Recognition of a bacterial OmpA-like domain by a helical minibinder

A tyrosine stands out from a helix of the target, a bacterial OmpA-like domain-containing protein, offering a ring for packing and a hydroxyl for hydrogen bonding. A 94-residue minibinder is modelled against it and the neighbouring strands.

Target sequence: MNDNPSMKIEIGGHTDNVGSKEYNQTLSTNRAKSVYDYLISQGISKYRLAYKGYDFSVPVADNGTDEGRAQNRRTEFKVISIN

Starting binder: MTYKELFEETVDKYANILSKYISKKEFKKKVKEVIKVLGEDEDDLDSYHSLYAFQMFTFLLIMKKLKNFSKETQKEIKEAMEEHFKRLEELKNQ

In silico complex, binder last:
């Protein structure tokens, strides 16, 4: 994993379910974009990176609890291709 | 052990490995910058997903500069990263 120069990474932004879906789509996209822009500023090729906002559609914990919502407010890195 | 404790151990280990190239103080300052970019607070690095994101973010940054390090340092980095991902998965399964 750590020595593959052809690896492509998706940066995914995620929210909890508080607020409208449209608000959370924008928020999650901006969250992912901030990480994407920073990595590019550090010299990572934009061709190795993608970003996407997922709003609250992909929870990892229960949105009914404060703990669950905190876990859902996250940025994820997903490997989407490896040569 | 907690996710926050694993985070602190990982930062210290990388700081030690890279101390020939960057002071520990400057490295830890960079770590705080990374955490802010991820939209996290150090006190909130207490979940599998937040620590995994930090590890991947850090991995990408270090690997960009990997060829600038000695072969010994490259080996130490690889071993530390593999160990840290393994420990993170172990914590998830506790």
């Amino acid at each position: 994993m750590n020595d593959n120069p052809s690896m492509k990474i998706e940066i995914g932004g995620h929210t909890d379910n508080v607020g409208s879906k449209e608000y959370n789509q924008t928020l999650s996209t901006n969250r992912a974009k901030s990480v994407y822009d920073y990595l590019i500023s550090q010299g990572i090729s934009k061709y190795r990176l993608a970003y996407k906002g997922y709003d609250f559609s992909v929870p990892v914990a229960d949105n009914g609890t404060d703990e669950g919502r905190a876990q859902n407010r996250r940025t994820e890195f997903k490997v989407i291709s490896i040569n | 052990m907690t996710y926050k404790e694993l985070f602190e151990e990982t930062v210290d280990k990388y700081a030690n490995i890279l101390s020939k190239y960057i002071s520990k103080k400057e490295f830890k300052k960079k770590v705080k910058e990374v955490i802010k970019v991820l939209g996290e607070d150090e006190d909130d690095l207490d979940s599998y997903h937040s620590l995994y994101a930090f590890q991947m973010f850090t991995f990408l940054l270090i690997m960009k500069k990997l060829k600038n390090f000695s072969k010994e340092t490259q080996k130490e980095i690889k071993e530390a990263m593999e160990e840290h991902f393994k420990r993170l998965e172990e914590l998830k399964n506790q």

All structures and outcomes here are computed rather than measured, each effect coming from a comparison of predicted interfaces.

At the start, the binder's second helix meets this tyrosine, target Tyr38, while its third helix covers a nonpolar patch formed by target Val35, Leu39 and Phe77. Each step mutates the parent sequence, meaning the best design so far, and is judged against it.

Following Tyr52→Trp/Leu61→Phe, the complex shows impaired predicted binding. In the parent's third helix, Tyr52 only grazes target Phe77, while Leu61 rests against target Leu39 and Gln42. Both mutations add bulk, but the variant cannot be placed reliably on the target, and this step does not separate their effects. Neither is kept.

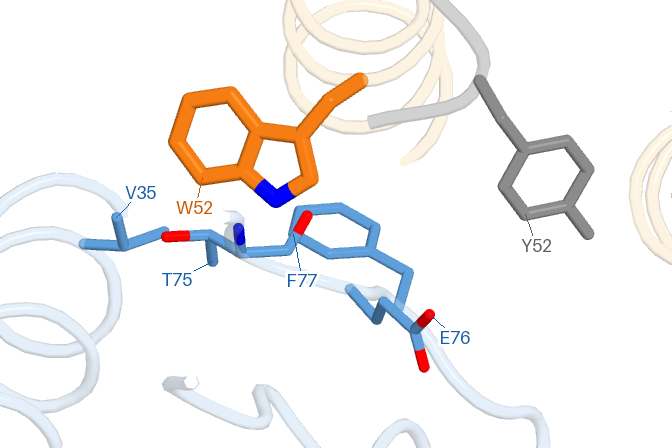
Binder Tyr52→Trp near target Val35, Thr75, Glu76 and Phe77, with the old side chain gray, the new one orange and target residues blue. These views use one predicted model apiece and draw its polar contacts as dashes; the text follows the consensus of the predictions, so the two can differ.

Leu61→Phe alone is also predicted to give a worse binder, again with no dependable model of the complex. This mutation therefore suffices to do harm, while the effect of the tryptophan remains unknown. A rigid ring may be too large for the space beside target Leu39 and Gln42, and the parent sequence stands.

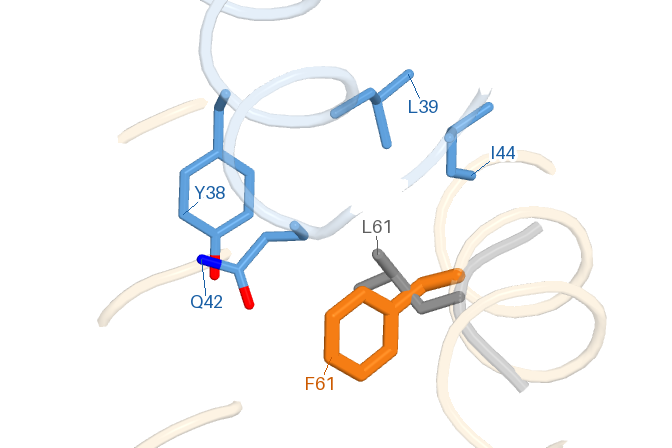
Binder Leu61→Phe beside target Tyr38, Leu39, Gln42 and Ile44.

The Phe57→Leu variant is predicted to bind more strongly. From the binder's third helix, phenylalanine touches target Val35, Tyr38, Leu39 and Phe77, whereas leucine keeps only Leu39 and Phe77. The contacts alone do not explain the gain, though a smaller nonpolar side chain may let the helix settle more comfortably. Leu57 is carried forward.

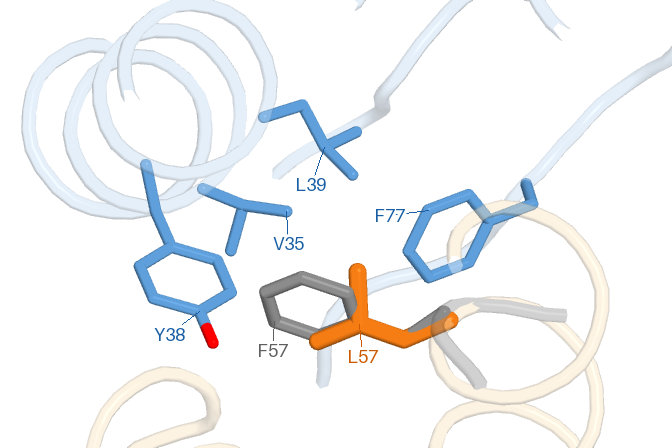
Binder Phe57→Leu among target Val35, Tyr38, Leu39 and Phe77.

With Met56→Gly applied, modelled binding is greatly reduced. Met56, on the binder's third helix, lies against the strand residue Phe77 of the target, and the variant has no trustworthy placement. Glycine both removes the side chain covering the ring and tends to destabilize helices, so either effect could be responsible. Methionine stays.

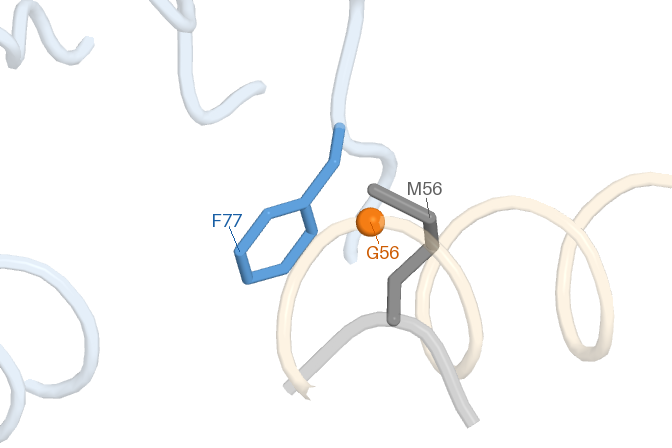
Binder Met56→Gly next to target Phe77.

Following Val37→Leu, predicted binding is severely impaired. Val37, on the binder's second helix, fits against Val35 and Tyr38 of the target helix, but with leucine the docking becomes uncertain. Since leucine is also nonpolar and generally suits helices, the likely difficulty is its extra length where the helices approach closely. The mutation is dropped.

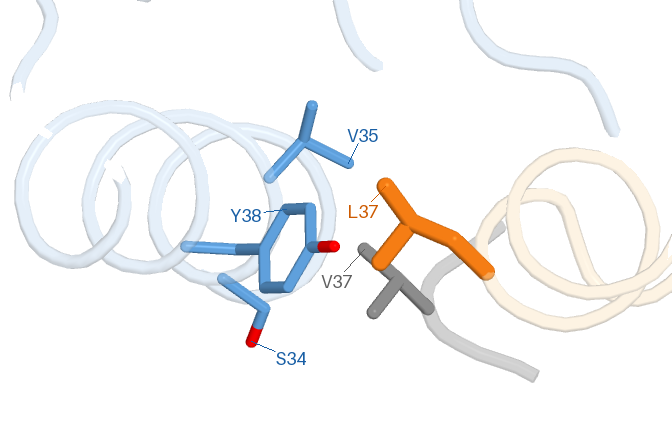
Binder Val37→Leu facing target Ser34, Val35 and Tyr38.

Lys30→Ser is expected to make a worse binder. The lysine reaches from the binder's second helix to form hydrogen bonds with target Tyr38 and Gln42. Serine, apparently too short to span the gap, makes no lasting contact, and the hydrogen bond from binder Glu33 to target Tyr38 disappears too. Lys30, which may help position that glutamate, is retained.

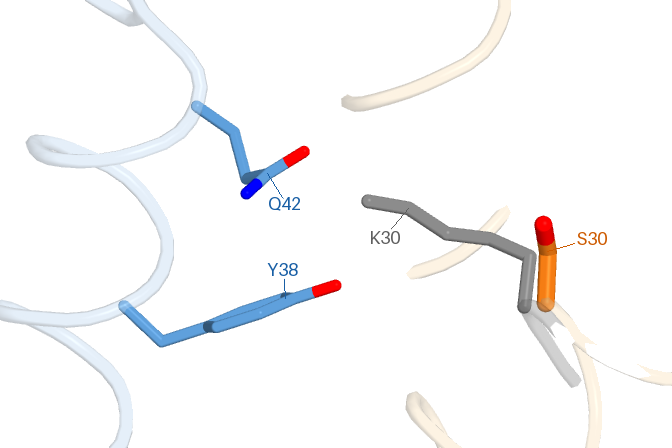
Binder Lys30→Ser with target Tyr38 and Gln42.

The Met56→Ile/Leu61→Met variant is computed to bind far less strongly. In the current parent, Met56 contacts target Phe77 and Leu61 contacts target Tyr38, Leu39 and Gln42; the variant yields no reliable arrangement. Isoleucine branches near the backbone and may fit poorly against the ring, but neither mutation is tested alone, so the cause stays open. Both are discarded.

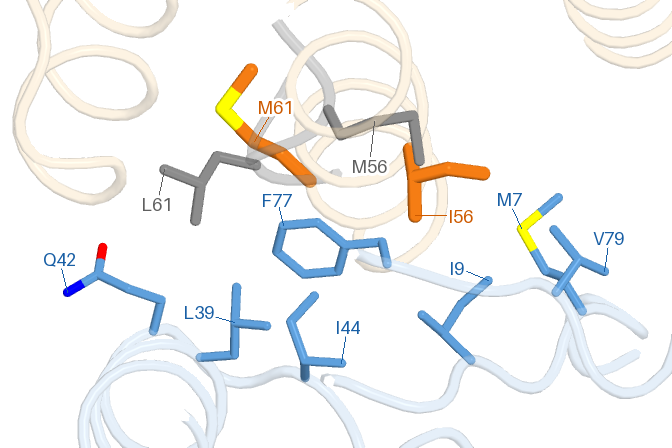
Binder Met56→Ile/Leu61→Met with nearby target residues, including Leu39, Gln42, Ile44 and Phe77.

With Val37→Phe/Met63→Asn applied, predicted binding falls steeply. The parent's Val37 sits against target Val35 and Tyr38, while Met63, on the third helix, merely brushes target Asn2 and Asp3. The new contacts cannot be assigned with confidence. Crowding at position 37 would agree with the leucine result, although the asparagine may contribute. The parent sequence is unchanged.

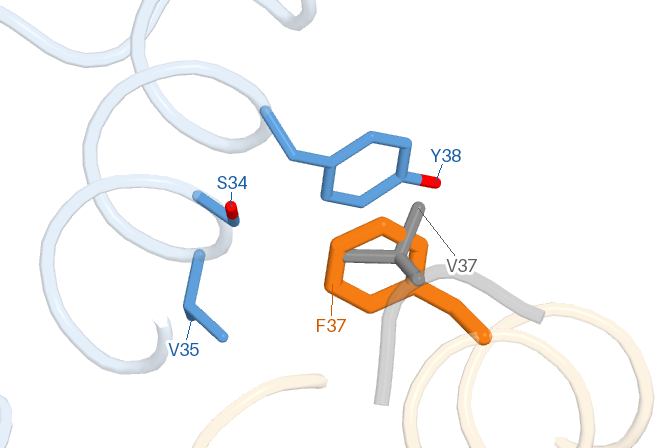
Binder Val37→Phe facing target Ser34, Val35 and Tyr38.

Following Glu40→Tyr, the complex shows improved binding in the prediction. The glutamate, in a binder loop, has no persistent partner, whereas tyrosine lightly touches target Arg73, Arg74 and Thr75. Binder Leu38 also regains a contact with target Phe77 that it had at the start. The ring may help by extending the interface along the target strand, and Tyr40 joins the parent sequence.

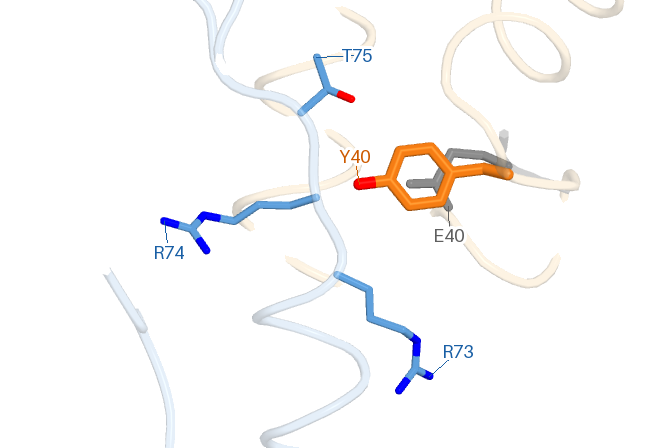
Binder Glu40→Tyr alongside target Arg73, Arg74 and Thr75.

Leu38→Trp/Leu57→Ile is predicted to give a far worse binder. Leu38, on the binder's second helix, lies against target Thr75 and Phe77, and Leu57 against target Leu39 and Phe77. The variant finds no convincing position and is set aside. Both replacements are hydrophobic, which suggests a problem of shape, whether from tryptophan's bulk, isoleucine's branching or both.

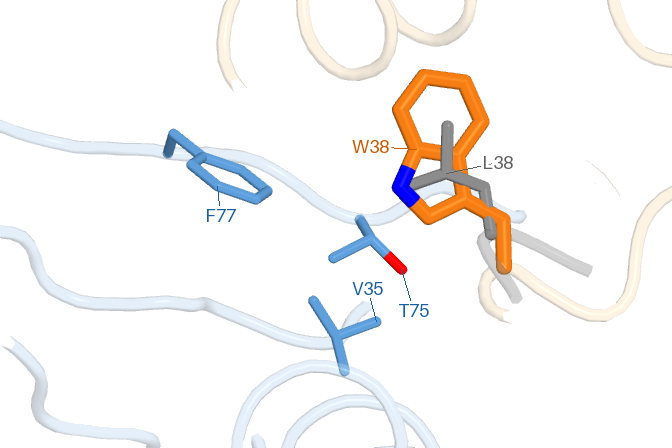
Binder Leu38→Trp near target Val35, Thr75 and Phe77.

The Leu38→Glu/Leu57→Arg variant is expected to bind much less strongly. The same leucines flanking target Phe77 now give way to charged residues, and the bound geometry is unresolved. Stripping water from charges against a largely nonpolar surface is a plausible cost, though it cannot be assigned to either position. Both leucines remain.

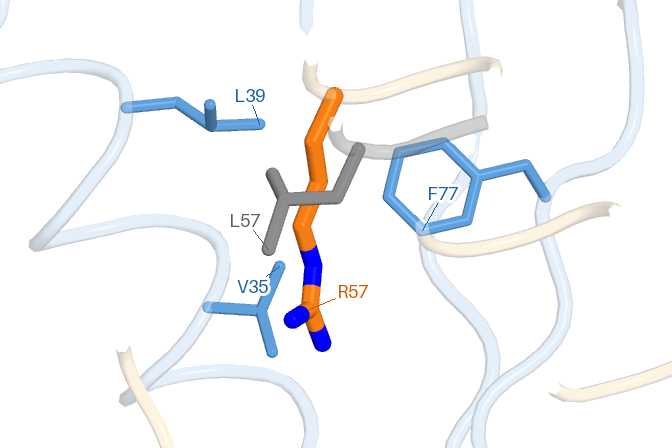
Binder Leu57→Arg near target Val35, Leu39 and Phe77.

With Ser47→Asn applied, modelled binding is enhanced. Serine in this binder loop scarcely reaches target Gln71, while asparagine settles against it. The longer polar side chain seems to close a gap in a way that suits a polar neighbour, although no hydrogen bond is evident. Asn47 is carried forward.

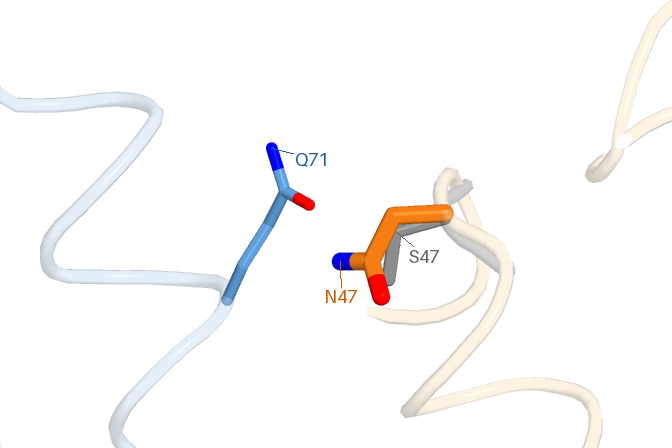
Binder Ser47→Asn beside target Gln71.

Following His49→Gln/Leu61→Val, predicted binding improves. On the binder's third helix, Gln49 keeps the histidine's contacts with target Val60 and Arg74 and adds Gln71. Val61 keeps target Gln42 but gives up the leucine's contact with Tyr38.

The changes spread across the interface. Binder Val34 now meets target Tyr38, Val37 makes a backbone hydrogen bond to target Ser34, and Tyr40 forms a hydrogen bond with the backbone of target Arg73. Meanwhile, binder Lys30 loses its bond to target Gln42, and binder Leu38 and Leu57 leave target Phe77. This suggests a reseating of the binder, for which neither mutation can take sole credit. Both enter the parent sequence.

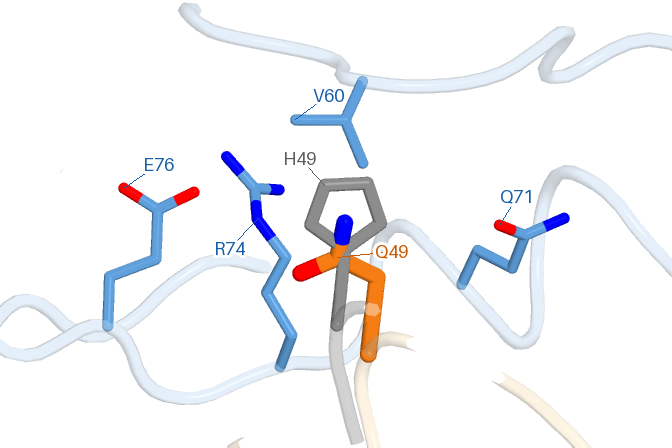
Binder His49→Gln among target Val60, Gln71, Arg74 and Glu76.

Met56→Gln is computed to be a roughly neutral change. Glutamine lies against target Phe77 as methionine does, and binder Leu57 recovers its contact with that ring. Taken with the glycine result, this suggests that a long, flexible side chain matters more here than a wholly nonpolar one. With no clear gain, the parent keeps methionine.

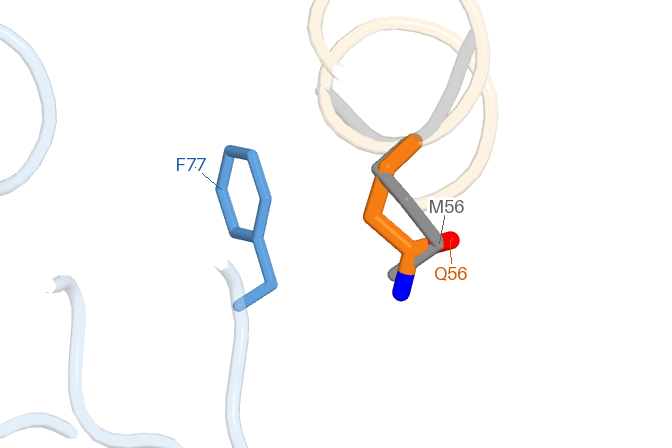
Binder Met56→Gln next to target Phe77.

The Glu33→Val variant is predicted to bind about as strongly as the parent. On the binder's second helix, glutamate both touches target Tyr38 and forms a hydrogen bond with it; valine preserves only the packing. The bond apparently brings little net benefit, perhaps because water competes for the same groups. Glu33 stays.

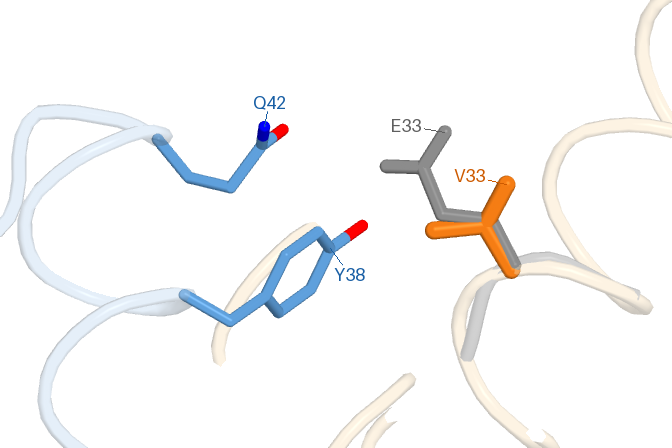
Binder Glu33→Val with target Tyr38 and Gln42.

With Gln49→Ala applied, predicted binding is sharply reduced. The glutamine's contacts with target Val60, Gln71 and Arg74 vanish, and alanine makes no stable replacement. Binder Val61 also leaves target Gln42, and a restored hydrogen bond from binder Lys30 to Gln42 does not make up the loss. Position 49 appears to need the reach that histidine and glutamine provide, and alanine is not adopted.

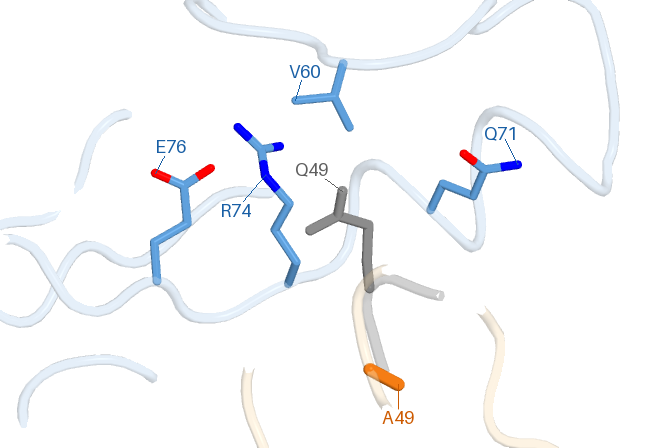
Binder Gln49→Ala among target Val60, Gln71, Arg74 and Glu76.

The best design overall carries Glu40→Tyr/Ser47→Asn/His49→Gln/Phe57→Leu/Leu61→Val. It is predicted to bind far better than the starting binder, and its interface is modelled with confidence.

Final binder: MTYKELFEETVDKYANILSKYISKKEFKKKVKEVIKVLGYDEDDLDNYQSLYAFQMLTFLVIMKKLKNFSKETQKEIKEAMEEHFKRLEELKNQ

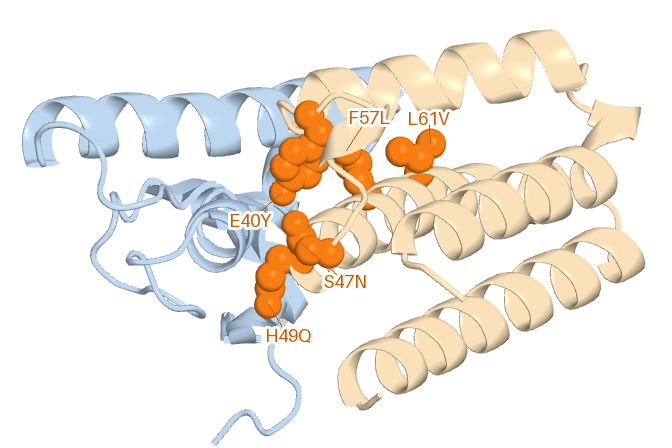
The whole final complex, with the target pale blue, the binder pale orange and the side chains that differ from the start as orange spheres.

For this target, the predictions favor a nonpolar centre built from side chains of moderate size. Binder Val37 fits against target Val35 and Tyr38, Leu57 covers those residues and Leu39, and the untested Leu60 bridges target Ile9, Leu39 and Phe77. Position 56 is served by a long, flexible side chain on target Phe77, either methionine or glutamine. Around target Tyr38, binder Val34 adds packing, position 33 accepts glutamate or valine, and lysine is preferred to serine at position 30, at least in the earlier parent where it is tested.

At the margins, the predictions favor polar side chains with enough reach: binder Gln49 against target Val60, Gln71 and Arg74, Asn47 against target Gln71, and Tyr40 at the backbone of target Arg73. Farther along the third helix, binder Val61 meets target Gln42, and the untested Lys64 lies against target Gly43 and Ile44, bonding to the glycine's backbone. The changes to avoid are enlarging position 37, placing phenylalanine at 61 and cutting back the side chains at 49 or 56. On the evidence of paired mutations only, the predictions also disfavor charges at 38 and 57, or tryptophan and isoleucine in place of those leucines.